How does a small protein hold a surface where oily side chains lie among charged ones? This site, on a GntR family transcriptional regulator from Sulfolobaceae, mixes tryptophan, leucine and proline with arginine, lysine and acidic residues. A binder must cover the nonpolar parts while leaving polar groups with either water or a partner.

The target sequence is: MQIDLSGEDPDPKLLPSEEVEKILCELFSDKEKNLLQVDKKEWIEAFRKEIAKFLQNRGFVIGEDELLITNGVKEGIYLLSDLFSQNSIGSEEPTSPDFISTMNFRGIRTQPVPWDEEGLMTEVLEKRLKALKIWADPIKYLYVTTVNNPTGLIMTRERKKTLLEIATDFDLTIVEDDTYGSLTYDITPQPSLKSLDKEDRVIYVSSLSKLIFPGIRLGVLVAQGENLKKLISLKKEINRRNSSLDQLVFNEMLRRGIVESLMEKSRLLYRRKRDLVFENIVEHFPSYVSCIKAKGGLSAFCRGERPLPLKELDIKVDLGEKFFFSPDRGSNSFRLSFSRVGEDEVGRAIRELGEAIRALERTFRY

The starting design, an 82-residue minibinder, is: FKGKPFFGYTPADFFEDDAQEVKIKLLREEAEDGDEKFDLFQKEFLELLKDDLNEEDIRAIKEIYEKFKERYRKEYKELLKQ

Structure prediction before any mutation:
């Protein structure tokens, strides 16, 4: 079978199959919860309370009326894109393919800002905003992640503070995608950008389920005022609500502490896999391929220091083009995922990838 | 730039992204003086980033600038035919 180091599906060993089966059986047996009917207001309110409580782990307190449940982060990004549609937006780069594909689908132009070891390069952001001040329509929105997909780098607290200062100076709204914010390996999970926001400038988005039970497709948006009202109205027109069953199952997982327990187990497992990945990169990758050491997230991001025909690889990875708004900027890079591959297989998989890369250069070098 | 971006985002890349937005605005406004505004934008861009630019960067930016100016002229002419 072809080795597959693509995607971000969780390790099968972390999937909560037995716990979910038990919850489903109990929900069906509960005569007070008629699972075959439309959801009741009381269930929605209870679920929102549990989510607001869960989000305190990300360092902020909100009311249940300040959030919107979505069909995964992808729907959340799509709903947000309706707020963006008249202006170009700022965005980190490289970044999430879900965000890039949505901007492309909606025809929304983006102004990329690179990352360094400490996060989004706020100096570059500020210079861009100054350079375009009178020459282009103002940027009003900036998309960032706090743990970057695909690089696994983590934005520092100081960079977060500087980013919020720039948002104030230039009247920006920041969309924080915190999907990987709790998945860090060398430090404990850090509070979100939202946690530092004193001016309601941050719209928070996250997947509730991607790292745990991706089949359930639950995401959250946290917003204020007119932005939230518009997003709620749009959600009603497009997709009314999420599945009641999915919400009830996830609510029970939250209430029983299963989500928090699985996140703790996930951090330990993925740290071990991350260590194995980078040990084997050091030993087996050719010197003309460099990789950013992941400090969080589910992947390593690598590039060739000279042109490589990466499309000819016989091992499945995510080609780098999808993480850049201009695909050519990513053409000599790739993401390798260590989420699905087993801990006992990952070392071999990275060794074989290193061999495959060397084989490419020998075959196509001229 | 003072920090080192991981993926080689150069001042030329930065200029190219900005020039695209300037072109879009000038075409939307049907600016007859678009060439002059491109000249001014390029001068202001080079001044804003002067501490971040070497001679190679400046040459790359000027090359990109000439391409965008030519594109603007062509697209403006097409706009007027409609």
């Amino acid at each position: 079978m072809q080795i597959d180091l693509s995607g971000e599906d969780p390790d099968p060993k972390l999937l909560p199959s037995e716990e979910v089966e038990k919850i489903l059986c109990e929900l069906f047996s509960d005569k007070e919860k008629n699972l075959l009917q439309v959801d009741k207001k009381e269930w929605i309110e209870a679920f929102r309370k549990e989510i607001a409580k869960f989000l305190q782990n990300r360092g902020f307190v909100i009311g249940e009326d300040e959030l919107l449940i979505t069909n995964g982060v992808k729907e959340g990004i799509y709903l947000l894109s309706d707020l963006f549609s008249q202006n170009s937006i700022g965005s980190e780069e490289p970044t999430s393919p879900d965000f890039i594909s949505t901007m492309n689908f909606r025809g929304i132009r983006t102004q990329p800002v690179p990352w360094d070891e400490e996060g989004l390069m706020t100096e570059v952001l500020e210079k861009r905003l100054k350079a375009l001040k009178i020459w282009a329509d103002p940027i009003k929105y900036l998309y960032v992640t706090t743990v970057n997909n695909p690089t696994g780098l983590i934005m520092t607290r100081e960079r977060k503070k500087t980013l919020l200062e720039i948002a104030t100076d230039f009247d920006l709204t920041i969309v924080e995608d915190d999907t990987y914010g709790s998945l860090t390996y060398d430090i404990t999970p850090q509070p979100s950008l939202k946690s530092l926001d004193k001016e309601d400038r941050v719209i928070y988005v996250s997947s509730l389920s991607k790292l745990i039970f991706p089949g359930i497709r639950l995401g959250v948006l946290v917003a204020q005022g007119e932005n939230l009202k518009k997003l709620i109205s749009l959600k009603k027109e497009i997709n009314r609500r999420n599945s009641s069953l999915d919400q009830l199952v996830f609510n029970e997982m939250l209430r029983r502490g299963i989500v928090e327990s699985l996140m703790e187990k996930s951090r330990l497992l993925y740290r071990r896999k991350r260590d194995l990945v980078f040990e084997n990169i050091v030993e087996h990758f050719p010197s003309y391929v460099s990789c950013i050491k992941a400090k969080g997230g589910l992947s390593a991001f690598c590039r060739g220091e000279r042109p490589l025909p990466l499309k000819e690889l016989d091992i499945k990875v995510d080609l780098g083009e999808k993480f850049f708004f201009s695909p050519d900027r990513g053409s000599n890079s790739f993401r390798l995922s260590f989420s699905r591959v087993g801990e006992d297989e990952v070392g071999r998989a990275i060794r074989e990838l290193g061999e495959a890369i060397r084989a490419l250069e020998r075959t196509f070098r001229y | 730039f003072k920090g080192k971006p991981f993926f080689g985002y150069t001042p030329a890349d930065f200029f190219e992204d900005d020039a695209q937005e300037v072109k879009i605005k000038l075409l939307r406004e049907e600016a007859e003086d678009g060439d002059e505004k491109f000249d001014l934008f390029q001068k202001e861009f080079l001044e804003l980033l002067k501490d971040d630019l070497n001679e190679e960067d400046i040459r790359a930016i000027k090359e990109i600038y000439e391409k965008f100016k030519e594109r603007y002229r062509k697209e403006y002419k097409e706009l007027l035919k409609q």

All structures and binding effects described here are computed, and none has been measured. Every swap is made in the binder, and each mutant is compared with the current lead, initially the starting design.

Problem: What follows from V to R at position 22, in helix 1?

Solution: Predicted affinity decreases sharply, and the swap is dropped. The valine rests against target W135. The mutant has no reliable modelled pose, so its contacts are unknown. A long, charged arginine probably fits poorly where a compact hydrocarbon meets the indole ring.

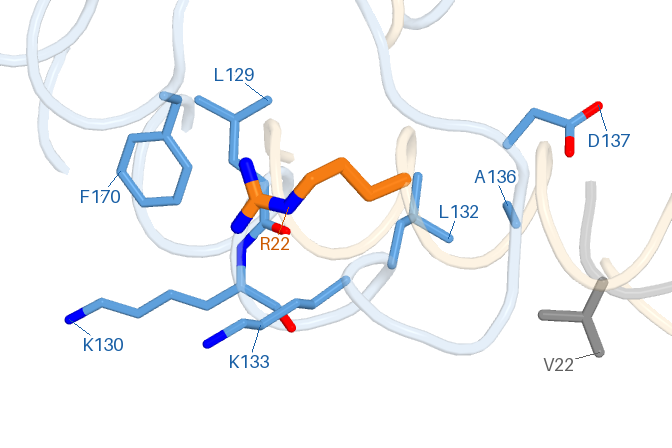
V to R at position 22 is overlaid on the earlier pose near target L132, K133 and A136, with the old side chain gray, the new one orange and target residues blue. Only one of the repeated predictions is pictured each time, with dashes for its possible hydrogen bonds; the text counts only contacts that most of the models share.

Problem: How does E to D at position 44, in helix 2, fare?

Solution: There is a large decrease in predicted affinity, so the starting design stays. Binder E44 lies against target W135 and hydrogen-bonds to it. Aspartate keeps the charge but is one methylene shorter. Reach may matter in this background, though the mutant cannot be placed with enough confidence to tell.

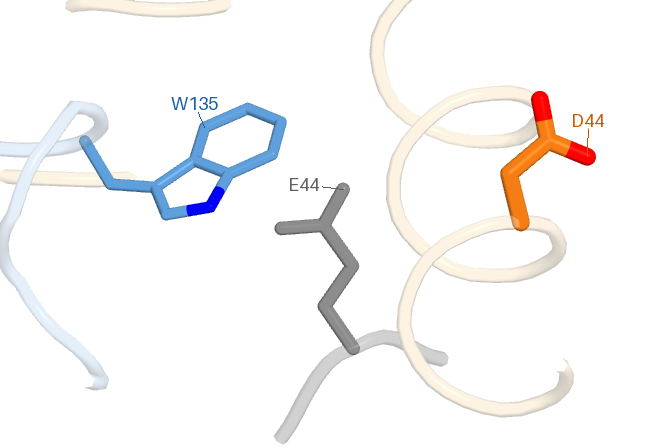
E to D at position 44 is overlaid on the earlier pose beside target W135.

Problem: What is the effect of D to V at position 18, in helix 1?

Solution: Predicted affinity increases, and this mutant becomes the current lead. The aspartate forms a salt bridge with target R128 and touches target L132; valine keeps only the leucine contact. Elsewhere, binder G3 gains a backbone hydrogen bond to target E123, and binder L49 meets target K127. Holding a carboxylate beside leucine may cost more in lost hydration than the salt bridge repays.

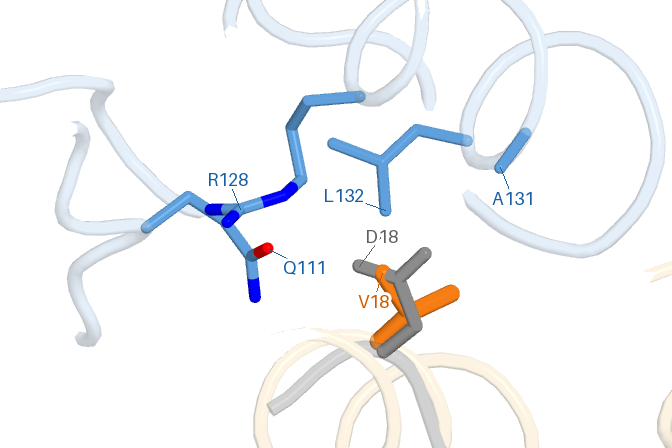
D to V at position 18 appears with target Q111, R128, A131 and L132.

Problem: What happens with Y to K at position 9, in the N-terminal loop?

Solution: The swap decreases predicted affinity and is set aside. Tyrosine contacts target P112, P114 and R329 and hydrogen-bonds to target R128. Lysine finds a salt bridge with target E93, but gives up the P114 and R128 interactions and brings positive charge near R329. A neutral ring seems better suited to these prolines and arginines.

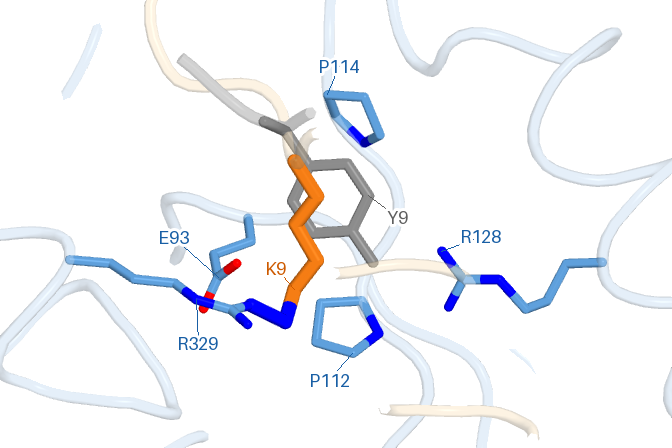
Y to K at position 9 is shown among target E93, P112, P114, R128 and R329.

Problem: How does the design respond to F to P at position 7, in the same loop?

Solution: Predicted affinity is essentially unchanged, and the current lead stands. Phenylalanine touches target P94, T151, I292, F301, R303 and F324, whereas proline reaches only R303 and F324. A new salt bridge from binder D13 to target R329 may compensate, but the contacts do not clearly explain the tolerance.

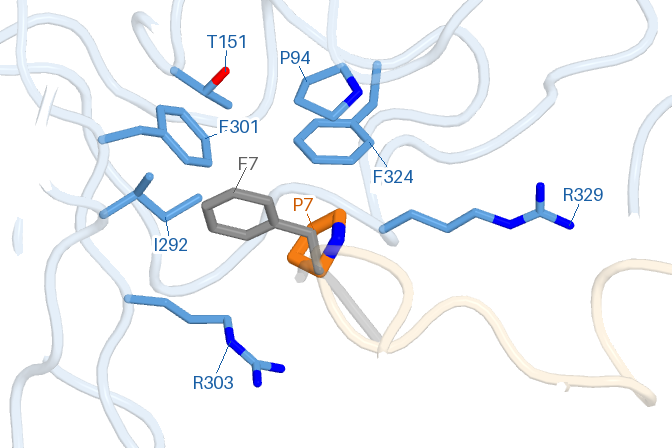
F to P at position 7 is drawn with target P94, I292, F301, R303 and F324.

Problem: What about F to V at position 7?

Solution: Again predicted affinity holds level, so binder F7 remains. Valine keeps nonpolar contact with target P94, F301 and F324, and binder D13 again pairs with target R329. This patch apparently does not require an aromatic ring.

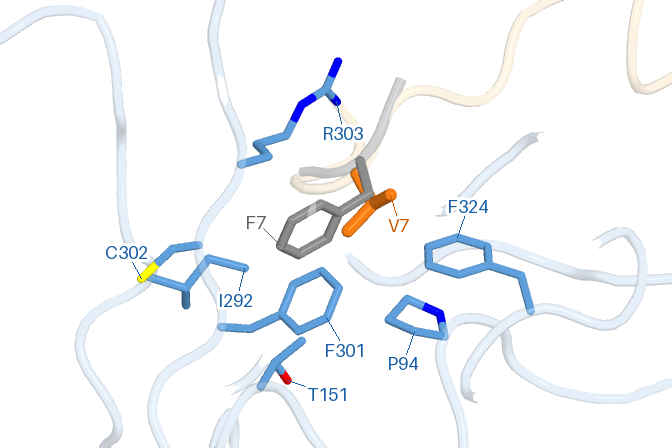
F to V at position 7 is seen near target P94, F301 and F324.

Problem: What comes of E to D at position 21, in helix 1?

Solution: Little changes in predicted affinity, and the swap is not kept. Both acids form a salt bridge with target R109. Aspartate trades packing against target R109 and L132 for hydrogen bonds to target S88 and Q111, plausibly an even exchange.

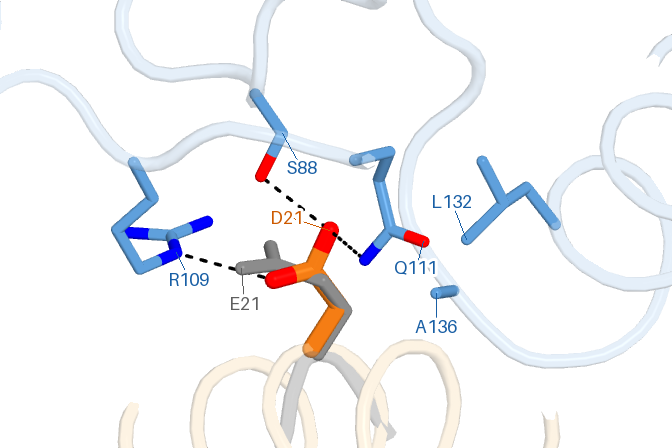
E to D at position 21 appears beside target S88, R109, Q111 and L132.

Problem: What results from combining F to L at position 6, in the loop, with E to D at position 44?

Solution: Together they increase predicted affinity, and both enter the current lead. Leucine preserves the backbone-to-backbone hydrogen bond with target W115 and now packs against that residue, keeping target D116 and I292 while releasing E117 and L153. Binder D44 touches and hydrogen-bonds to target W135, as glutamate does. Aspartate can therefore reach in this model, despite its earlier result. Since neither swap is tested alone in the V18 background, neither can take the credit.

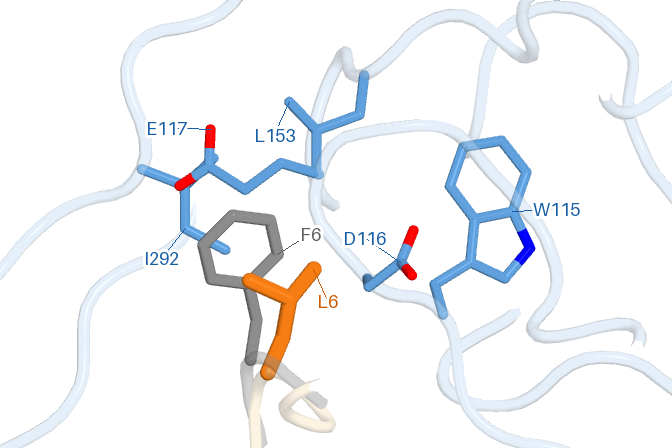
F to L at position 6 is shown with target W115, D116, E117, L153 and I292.

Problem: What does K to W at position 37, in helix 2, do?

Solution: It leaves predicted affinity about where it is, and lysine is retained. Lysine only grazes target W135, while tryptophan settles against it. Binder K2 meanwhile loses its backbone hydrogen bond to target E123, which may offset the added packing.

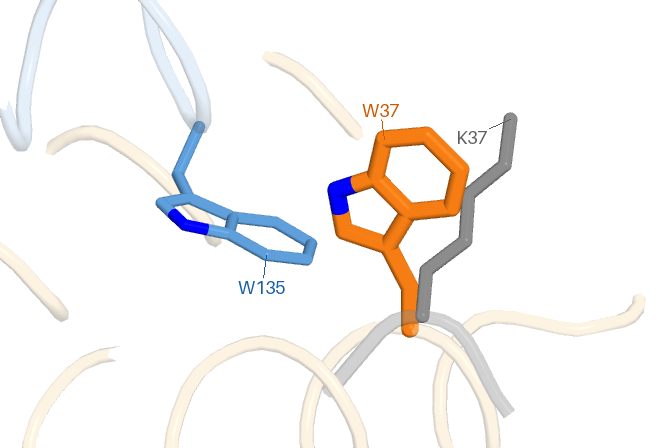
K to W at position 37 is drawn next to target W135.

Problem: How does a mutant with L to D at position 6 and L to A at position 40, in helix 2, compare?

Solution: Its predicted affinity is similar, and neither swap is carried forward. Aspartate loses leucine's packing and the backbone bond to target W115, making a backbone hydrogen bond to target R303 instead. Alanine still touches target W135. Neighbours may fill in, as binder P5 takes up target D116 and I292 and binder F7 meets target W115.

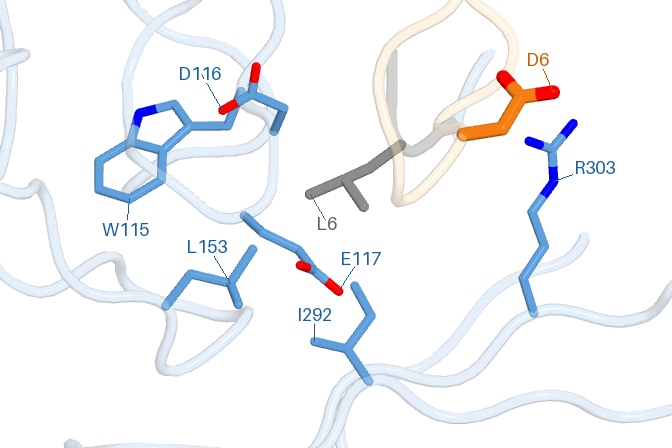
L to D at position 6 appears among target W115, D116, I292 and R303.

Problem: What follows from E to Q at position 16 plus V to T at position 18, both in helix 1?

Solution: No clear change in predicted affinity results, so the current lead is kept. Binder E16 only brushes target R329, and glutamine has no lasting contact. Binder V18 now touches the target only lightly, while threonine hydrogen-bonds to target R128. The shared neutral, branched shape may matter more than that bond.

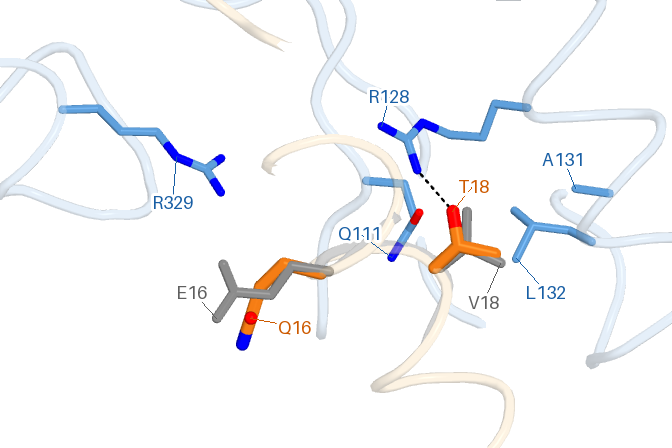
V to T at position 18 and E to Q at position 16 are shown with target R128, L132 and R329.

Problem: What is the effect of Y to N at position 65, in helix 3?

Solution: An increase in predicted affinity makes this the current lead. Neither residue makes sustained contact with the target. Elsewhere, target R329 regains packing with binder Y9 and loses its salt bridge with binder D13. An indirect effect on fold or pose is possible, but the contacts do not establish a cause.

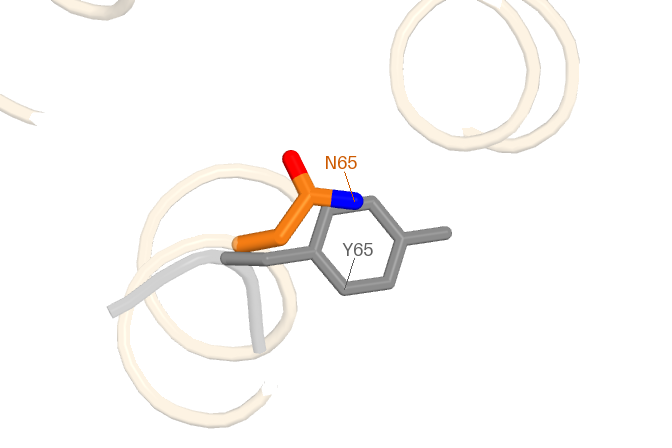
Y to N at position 65 is shown with no target residue close enough to draw.

Problem: How do V to A at position 18 and E to G at position 21 fare together?

Solution: Predicted affinity decreases greatly, and both are discarded. Alanine, like valine, makes only glancing contact. Glycine forfeits the salt bridge with target R109 and the packing against target R109 and L132, and it may also loosen the helix. That points toward position 21, although the pair does not isolate it.

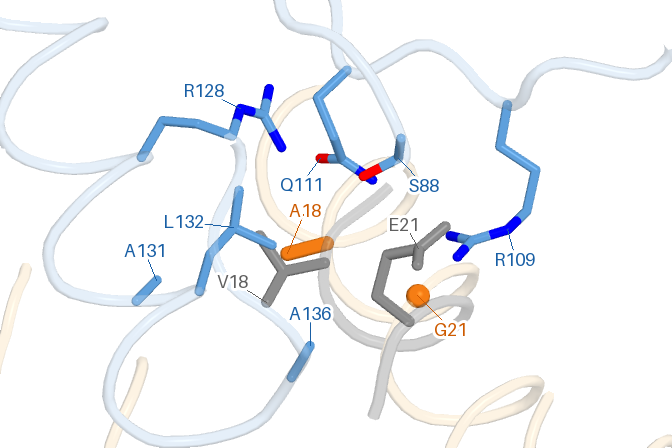
E to G at position 21 and V to A at position 18 appear near target R109, Q111, R128 and L132.

Problem: What happens with E to W at position 21 and D to I at position 44?

Solution: This pair decreases predicted affinity and is not adopted. Tryptophan spreads over target N87, R109, T110, Q111, L132 and I139 but cannot form the salt bridge. Isoleucine touches target W135 without a hydrogen bond. Broader packing apparently fails to replace the polar interactions, though either swap could be responsible.

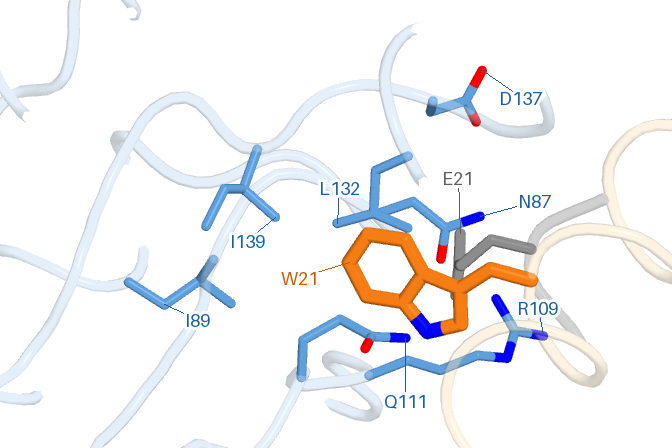
E to W at position 21 is drawn among target N87, R109, Q111, L132 and I139.

The best design overall carries F to L at position 6, D to V at position 18, E to D at position 44 and Y to N at position 65. Its predicted affinity is far above that of the start, and its interface is modelled with confidence.

Its sequence is: FKGKPLFGYTPADFFEDVAQEVKIKLLREEAEDGDEKFDLFQKDFLELLKDDLNEEDIRAIKEINEKFKERYRKEYKELLKQ

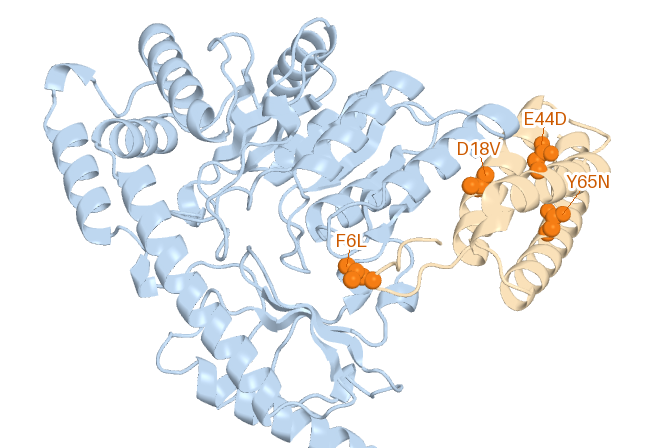
The whole final complex shows the target in pale blue, the binder in pale orange and the side chains that differ from the start as orange spheres.

For this target, the predictions favor an interface carried by the binder's N-terminal loop and first two helices. In the loop, they prefer tyrosine to lysine at position 9, near target P114, R128 and R329. Leucine at 6 and phenylalanine at 7 cover the patch around target W115, I292 and F301, though both positions tolerate alternatives.

On the binder's helices, they favor a neutral, branched residue at 18, an acid at 21 facing target R109, and compact valine at 22 against target W135. Position 44 appears to suit a hydrogen-bond acceptor for that tryptophan, with aspartate's success depending on the surrounding sequence. Away from the interface, asparagine is preferred to tyrosine at 65. The predictions argue against positive charge at 9 or 22, aspartate at 18, and combinations that remove the acid at 21, even when they add packing.